# Substitutions in a nanobody directed at an HD domain-containing protein

The target is an HD domain-containing protein from Flavobacteriaceae.

Target sequence: MSNIVDKTKEYCLKIIRESNCKYLAFHNEEHTLDVLRNVRIIGEYEKISERDMEILKIAALFHDTGFSLDYSCHEESSVILANNFLKQNNYKSDKLQTVISLILATKMPQNPMCEIEKILCDSDLFHLASDNFIVKNKLLRTEWENQINLKFEDLDWLNLNIEFLQNHKYKSNFGCIKLEKDKLKNIVLLEKEIKSKYSN

Starting nanobody (numbered sequentially, not by an antibody scheme): QVQLQESGGGLVQAGGSLRLSCAASGRTDIIRIMAWFRQTPGKEREFVAAIILSSDSTLYADSVKGRLTISRGNAKNTVSLQMNVLKPDDTAVYYCAAKVNVQDPAYQYWGQGTQVTVSS

Backbone model:
């Protein structure tokens, strides 16, 4: 007997696996599963209700599925996919609307208005504070080169990312307390790369 | 948070020139990359050119290299697309776009577009 989260996971991973998303260097199924894990980590720390955790997991699973339809405007496509699937599964209307709001809250620039929106936004950008940030950032650059023809010079890429990380602030209590410190370490790593390549 | 307004479109004969402009207003301090796209009916929106605002580095689609030039505009918070030696194939709606987030492939803000028509 599958609950709605399990049905959602199976459906979303099938979308990713049956589309060009499986060839994306960053926005593939691993990223979706990472965000799902991150929602659990942050949500447990924040002590959110089982209702809100269910909604967050569903939103995490759907949030990037729209890349299967439209690389440039994936959040709107993700909302369409979520709305259709959840209606077919008789998901309660108020919960469905909350899932939609959560997916749209990940649209950049992120400006979440409530606790669970903050949790999803921080879960989506968790990798900015991760030990493998440098690897993830290179995957994102490769994806952009392949998908939208933005082939950056190395210094431009480094400076754009340093500036983004400096201006970005985590929104949840977990993000502020646990993730900001680790993000600062990654900023330092990028700054060191500039110095080693372009110093003097 | 950001509004984009294109101008400068119109009708021009093949071989002619046009200069498109895009003015940004609102929270312009968050914009990192500005770009031009174009679209003909029945086709997908096509990348034309981009400029990185911090370095003035420019990027171009192969189809427009040497004929179209993106640059900072004369007015604050504007970018321009100088279009030379125009061909009928350049007929399209031209859209200005702004990217605020280098961790997201999407352009977050789009203008309404300006029509360019190149007659033979």
């Amino acid at each position: 007997m599958s609950n709605i989260v399990d049905k959602t996971k199976e459906y979303c991973l099938k979308i990713i696996r049956e589309s060009n998303c499986k060839y994306l260097a960053f926005h593939n199924e691993e990223h979706t599963l990472d965000v799902l894990r991150n929602v659990r980590i942050i949500g447990e720390y924040e002590k959110i209700s089982e209702r809100d955790m269910e909604i967050l997991k569903i939103a995490a699973l759907f949030h990037d599925t729209g890349f299967s339809l439209d690389y440039s405007c994936h959040e709107e496509s993700s909302v369409i996919l979520a709305n259709n699937f959840l209606k077919q599964n008789n998901y309660k209307s108020d919960k469905l609307q909350t899932v939609i709001s959560l997916i749209l809250a990940t649209k950049m620039p992120q400006n979440p208005m409530c606790e669970i929106e903050k949790i999803l936004c921080d879960s989506d950008l968790f990798h900015l504070a991760s030990d493998n940030f440098i690897v993830k950032n290179k995957l994102l650059r490769t994806e952009w080169e392949n998908q939208i023809n933005l082939k950056f010079e190395d210094l431009d890429w480094l400076n754009l990312n340093i500036e983004f990380l400096q201006n970005h602030k985590y929104k949840s209590n977990f993000g502020c307390i646990k993730l900001e410190k680790d993000k600062l370490k990654n900023i330092v790593l990028l700054e060191k790369e500039i110095k080693s390549k372009y110093s003097n | 948070q950001v509004q984009l307004q294109e101008s400068g479109g119109g009708l021009v004969q093949a071989g002619g020139s046009l200069r498109l402009s895009c003015a940004a207003s609102g929270r312009t301090d968050i914009i990192r990359i500005m770009a031009w796209f174009r679209q003909t009916p029945g086709k997908e929106r096509e990348f034309v050119a981009a400029i990185i605002l911090s370095s003035d580095s420019t990027l171009y689609a192969d189809s427009v290299k040497g004929r179209l030039t993106i640059s900072r505009g004369n007015a604050k918070n504007t970018v321009s697309l100088q279009m030379n030696v125009l061909k009928p194939d350049d007929t399209a709606v031209y859209y200005c776009a702004a990217k605020v987030n280098v961790q997201d492939p999407a352009y977050q803000y789009w203008g309404q577009g300006t029509q360019v028509t190149v007659s033979s």

All structures and binding effects are computed predictions, not experimental measurements.

(1) Together, I52N, S55H, L59M and Y107W are predicted to weaken binding greatly. In CDR2, Ile52 rests against target Phe152, Asp156 and Leu160, whereas Asn52 only grazes the latter two, and His55 loses the serine's hydrogen bond to target Asp156. Met59 keeps target Leu150, and Trp107 in CDR3 makes little contact. The CDR2 losses may be responsible, but no substitution is isolated. The starting nanobody remains the parent sequence.

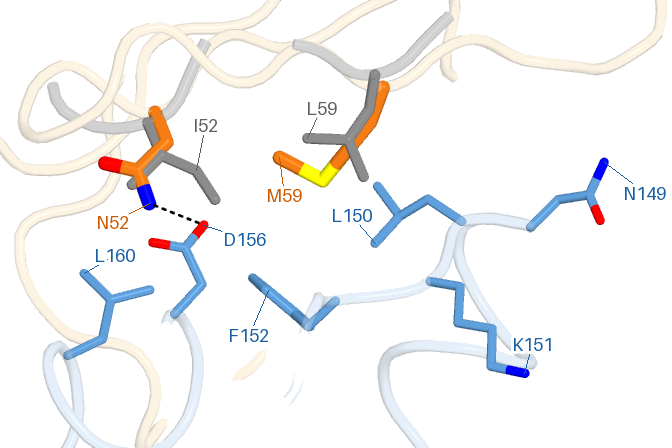
L59M and I52N beside target Leu150, Phe152, Asp156 and Leu160, with old side chains gray, new ones orange and target residues blue. Here and below, any dashes link polar atoms that lie close in one sampled model; the description keeps to bonds found in a majority of the models.

(2) V100M is expected to enhance affinity. This CDR3 position keeps its contact with target Pro109 and now also reaches target Met108, suggesting that the longer side chain covers more nonpolar surface. Binder Val102 gains target Phe152 and Trp157, although some other CDR3 contacts lapse. V100M enters the parent sequence.

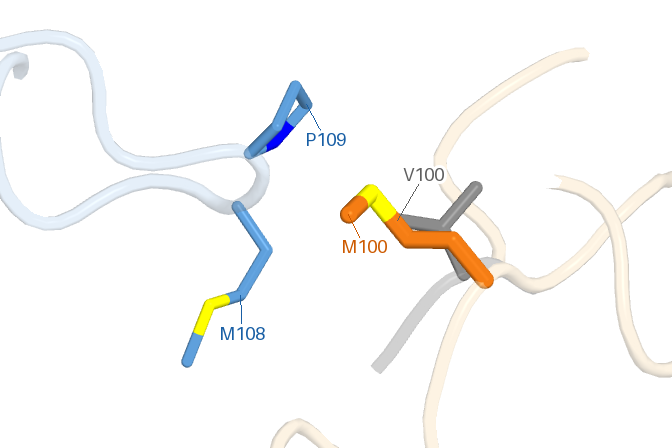
V100M with target Met108 and Pro109.

(3) I52M gives a much poorer predicted binder and is discarded. Methionine retains target Phe152 but loses Asp156 and Leu160. A long, flexible side chain may fit here less well than branched isoleucine.

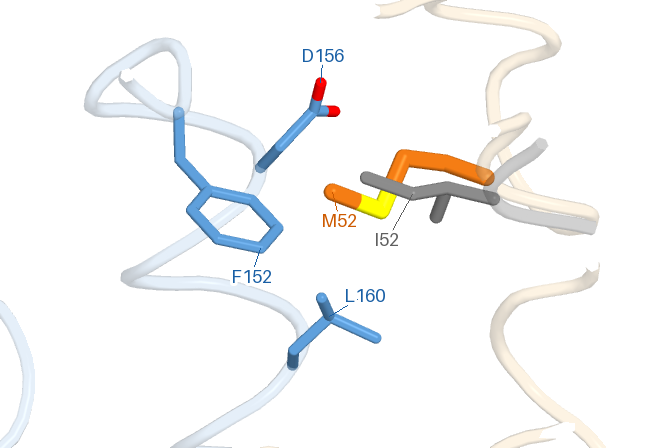
I52M with target Phe152, Asp156 and Leu160.

(4) The combination of R32Y, I33L, P105Y and Q108W is predicted to be strongly deleterious. In CDR1, Tyr32 exchanges the arginine's salt bridge with target Glu163 for a hydrogen bond to Asn167, while Leu33 keeps target Phe152. Tyr105 abandons the proline's aromatic partners, target Phe67, Tyr71 and Trp144, and position 108 moves from target Met108 to Ile148. The binder also shifts as a whole, which further obscures the cause. None is retained.

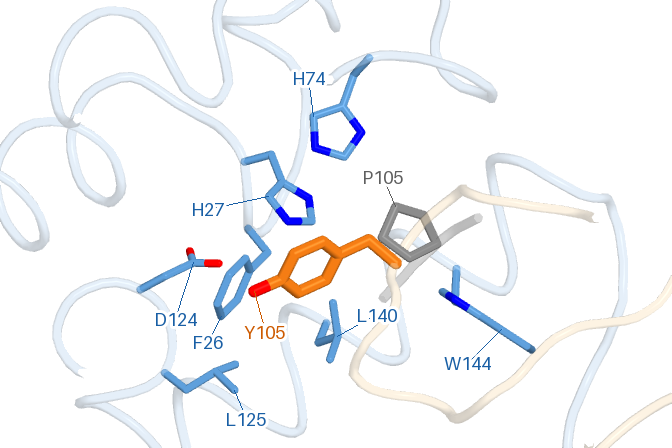
P105Y among target Phe26, His27, Leu140 and Trp144.

(5) I52V is predicted to be neutral, and Ile52 stays. Like methionine, valine keeps only target Phe152, so the lost contacts alone cannot explain round 3. The β-branched shape shared by valine and isoleucine may matter more.

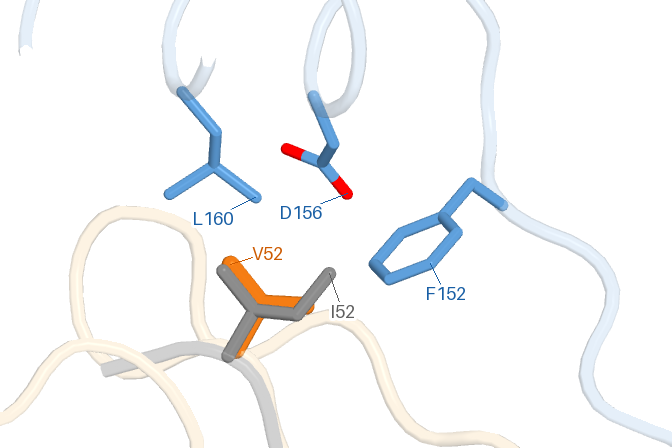
I52V with target Phe152, Asp156 and Leu160.

(6) S57L, N101D, D104S and Q108R are jointly expected to reduce affinity sharply and are dropped. In the parent, Ser57 hydrogen-bonds to target Asp156, Asn101 meets target Phe164, and Asp104 and Gln108 touch target Met108. The variant cannot be placed reliably on the target, so its contacts are unknown.

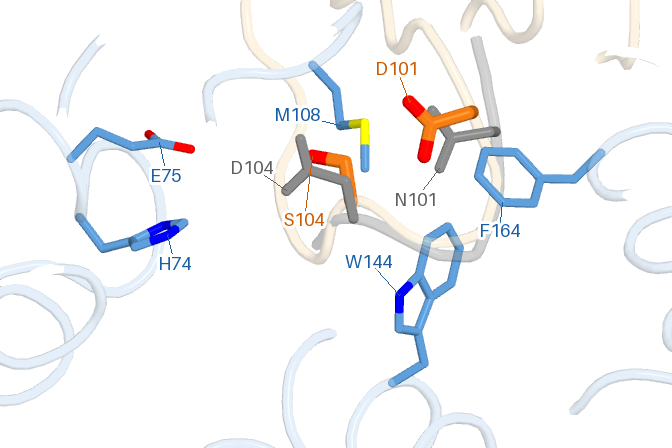
D104S and N101D with target Glu75, Met108 and Phe164.

(7) A variant carrying S57F, P105V, A106F and Y107F is predicted to bind far more weakly. Again, the binding arrangement is uncertain. Removing the Ser57 hydroxyl, replacing the rigid Pro105 amid the target's aromatic rings, or enlarging Ala106 could each contribute. The parent sequence is unchanged.

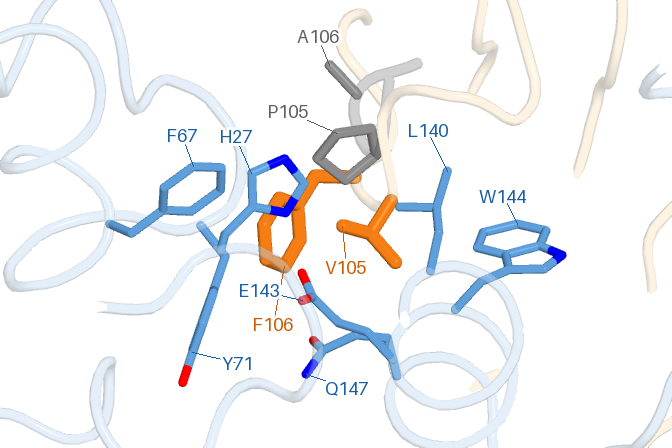
P105V and A106F with target His27, Phe67, Tyr71 and Trp144.

(8) Q103M is expected to hurt binding. Methionine preserves contact with target Leu128 and Phe164 but loses the glutamine's hydrogen bonds to target His127, Asn137 and Asn161. In this parent, that loss apparently goes uncompensated, and Gln103 is kept.

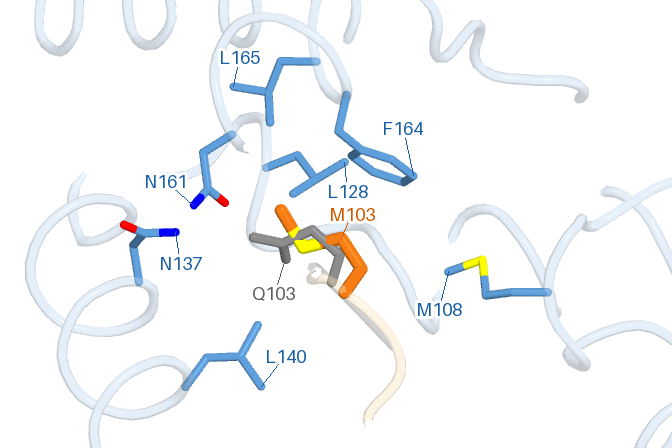
Q103M among target Leu128, Asn137, Asn161 and Phe164.

(9) A106L yields a poorer predicted binder and is set aside. Alanine only brushes target Ser72, whereas leucine lies against both Tyr71 and Ser72. The added contact does not explain the result, though room for a bulky side chain may be limited.

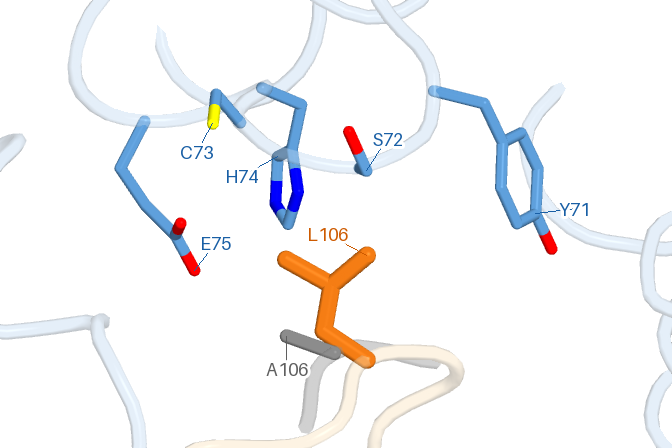
A106L beside target Tyr71, Ser72 and His74.

(10) With V102L, the nanobody is predicted to bind more weakly. Both side chains sit among target Trp144, Phe152, Trp157 and Leu160, but leucine loses target Asn161. This hydrophobic pocket seems better matched to the smaller valine, which is retained.

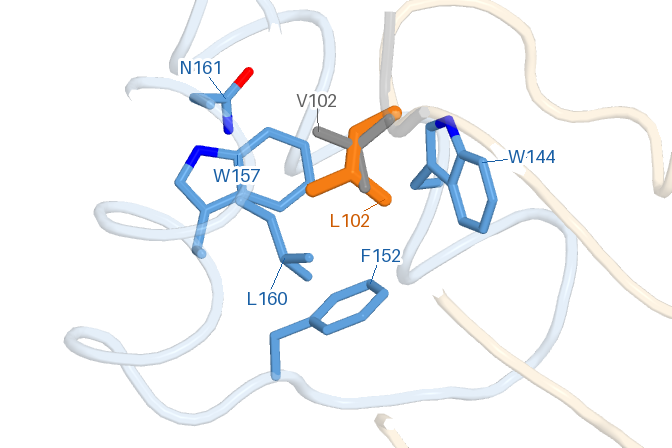
V102L among target Trp144, Phe152, Trp157, Leu160 and Asn161.

(11) S55Y, K99M, Q103L and D104I together are expected to hurt considerably. Met99 still meets target Trp144, Leu103 finds target Met108 and Leu125, and Ile104 touches target His74. However, the hydrogen bonds of binder Ser55 and Gln103 disappear, and Pro105 loses target His27 and Phe67. The new contacts apparently do not offset these losses, and the set is rejected.

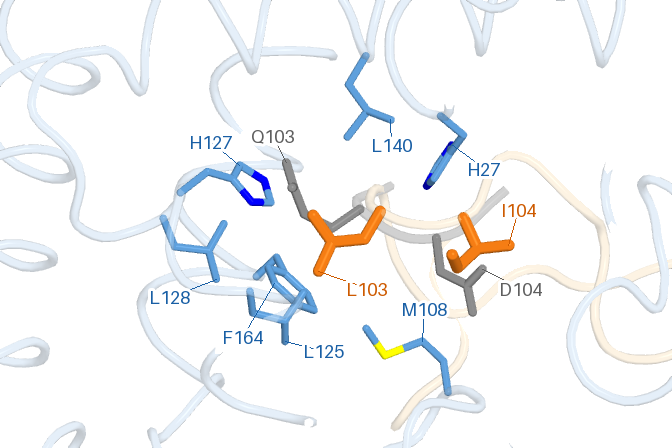
Q103L and D104I with target Met108, Leu125, His127 and Phe164.

(12) Y107D is predicted to be strongly beneficial. The tyrosine has only marginal contact with target Leu150, while the aspartate lightly touches target Lys107 and Met108. Attraction to the lysine is plausible, but the benefit may be partly indirect: binder Val102 gains a backbone hydrogen bond to target Trp144, and framework Phe37 reaches target Ile148. Y107D joins V100M in the parent sequence.

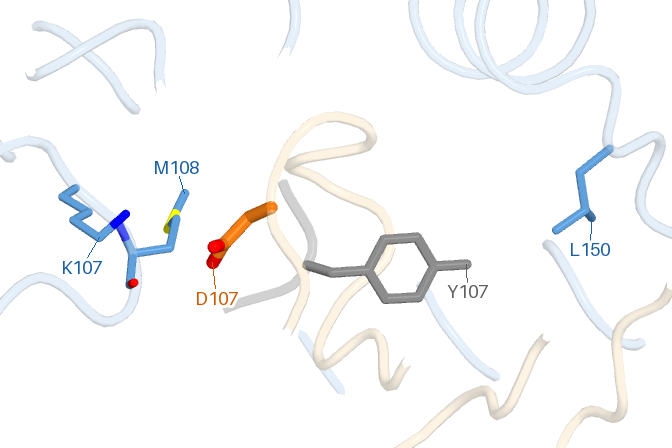
Y107D with target Lys107, Met108 and Leu150.

(13) Combining I33V, N101E, A106D and D107E is expected to reduce affinity greatly. Val33 loses target Phe152, while Glu101 keeps target Phe164. Asp106 gains hydrogen bonds to target Cys73 and His74, but both it and Glu107 lie near target Glu75. Charge repulsion and lost hydrophobic contact may outweigh the new bonds. The parent sequence stands.

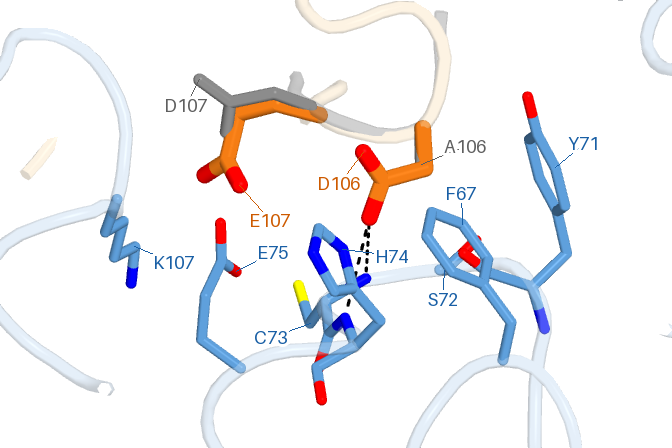
A106D and D107E near target Cys73, His74, Glu75 and Lys107.

(14) A106S leaves predicted binding essentially unchanged and is not adopted in this round. Serine keeps target Phe67 and Tyr71, which alanine contacts in this parent, and adds a hydrogen bond to target His74. Losses elsewhere, including the bond from binder Gln103 to target Asn137, may cancel the gain.

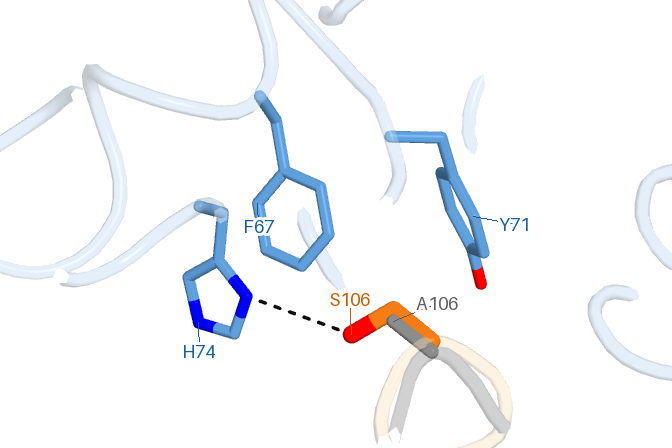
A106S with target Phe67, Tyr71 and His74.

(15) D104L makes a far poorer predicted binder, so Asp104 remains. Leucine removes a negative charge near target Glu75, keeps target Met108 and adds Leu125. These changes look favorable and do not account for the outcome.

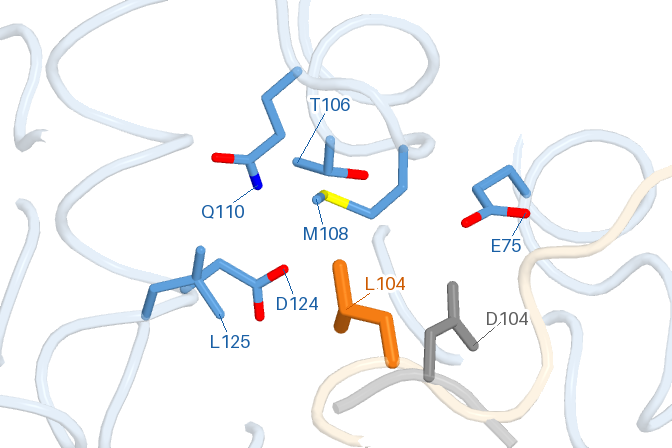
D104L near target Glu75, Met108 and Leu125.

(16) With K99I, Q103M, A106S and Q108M, the nanobody is predicted to bind more tightly. Ile99 keeps target Trp144 without the lysine's charge. Met103 gives up the glutamine's hydrogen bonds and lies against target Met108, Leu125 and Phe164, while Ser106 bonds to target His74. Binder Met108 engages target Trp144 and Ile148, whereas glutamine only skimmed Ser72. Q103M alone was deleterious in an earlier parent and A106S was neutral, so the nonpolar residues around Trp144 may supply the gain, but this is not isolated. All four are carried forward.

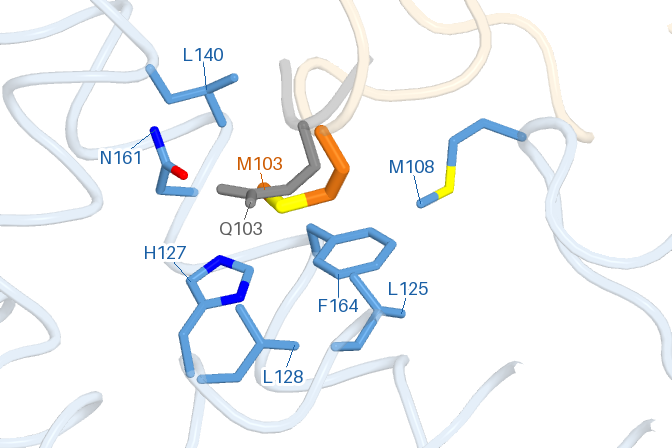
Q103M among target Met108, Leu125, Leu128 and Phe164.

The best design carries K99I, V100M, Q103M, A106S, Y107D and Q108M and is predicted to bind far more tightly than the starting nanobody, with a confidently modelled interface.

Final sequence: QVQLQESGGGLVQAGGSLRLSCAASGRTDIIRIMAWFRQTPGKEREFVAAIILSSDSTLYADSVKGRLTISRGNAKNTVSLQMNVLKPDDTAVYYCAAIMNVMDPSDMYWGQGTQVTVSS

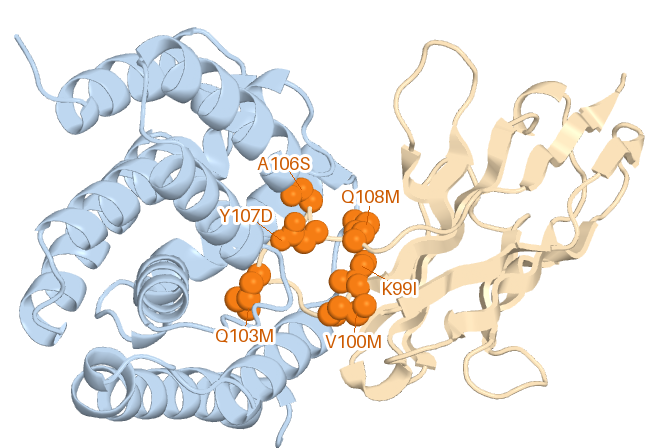
The final complex, with the target pale blue, the binder pale orange and side chains that differ from the start shown as orange spheres.

The predictions favor a binder whose CDR3 covers the target's nonpolar surface with side chains of matching size. Val102 suits the pocket formed by target Trp144, Phe152, Trp157 and Leu160, Met100 meets target Pro109, and Pro105 lies against target Tyr71 and Trp144. Position 106 prefers small alanine or serine, and position 107 favors aspartate near target Lys107. Binder Ile99, Met103 and Met108 are supported only as a group with Ser106. Outside CDR3, the models favor isoleucine or valine at 52, and they retain the Arg32 salt bridge to target Glu163 and the Ser57 hydrogen bond to target Asp156, although neither is tested alone.

The predictions disfavor methionine at 52, leucine at 102, 104 or 106 and, less certainly, further acidic residues near target Glu75. Binder Asp104 is best kept despite that neighboring charge, and added hydrophobic contact does not by itself ensure tighter predicted binding.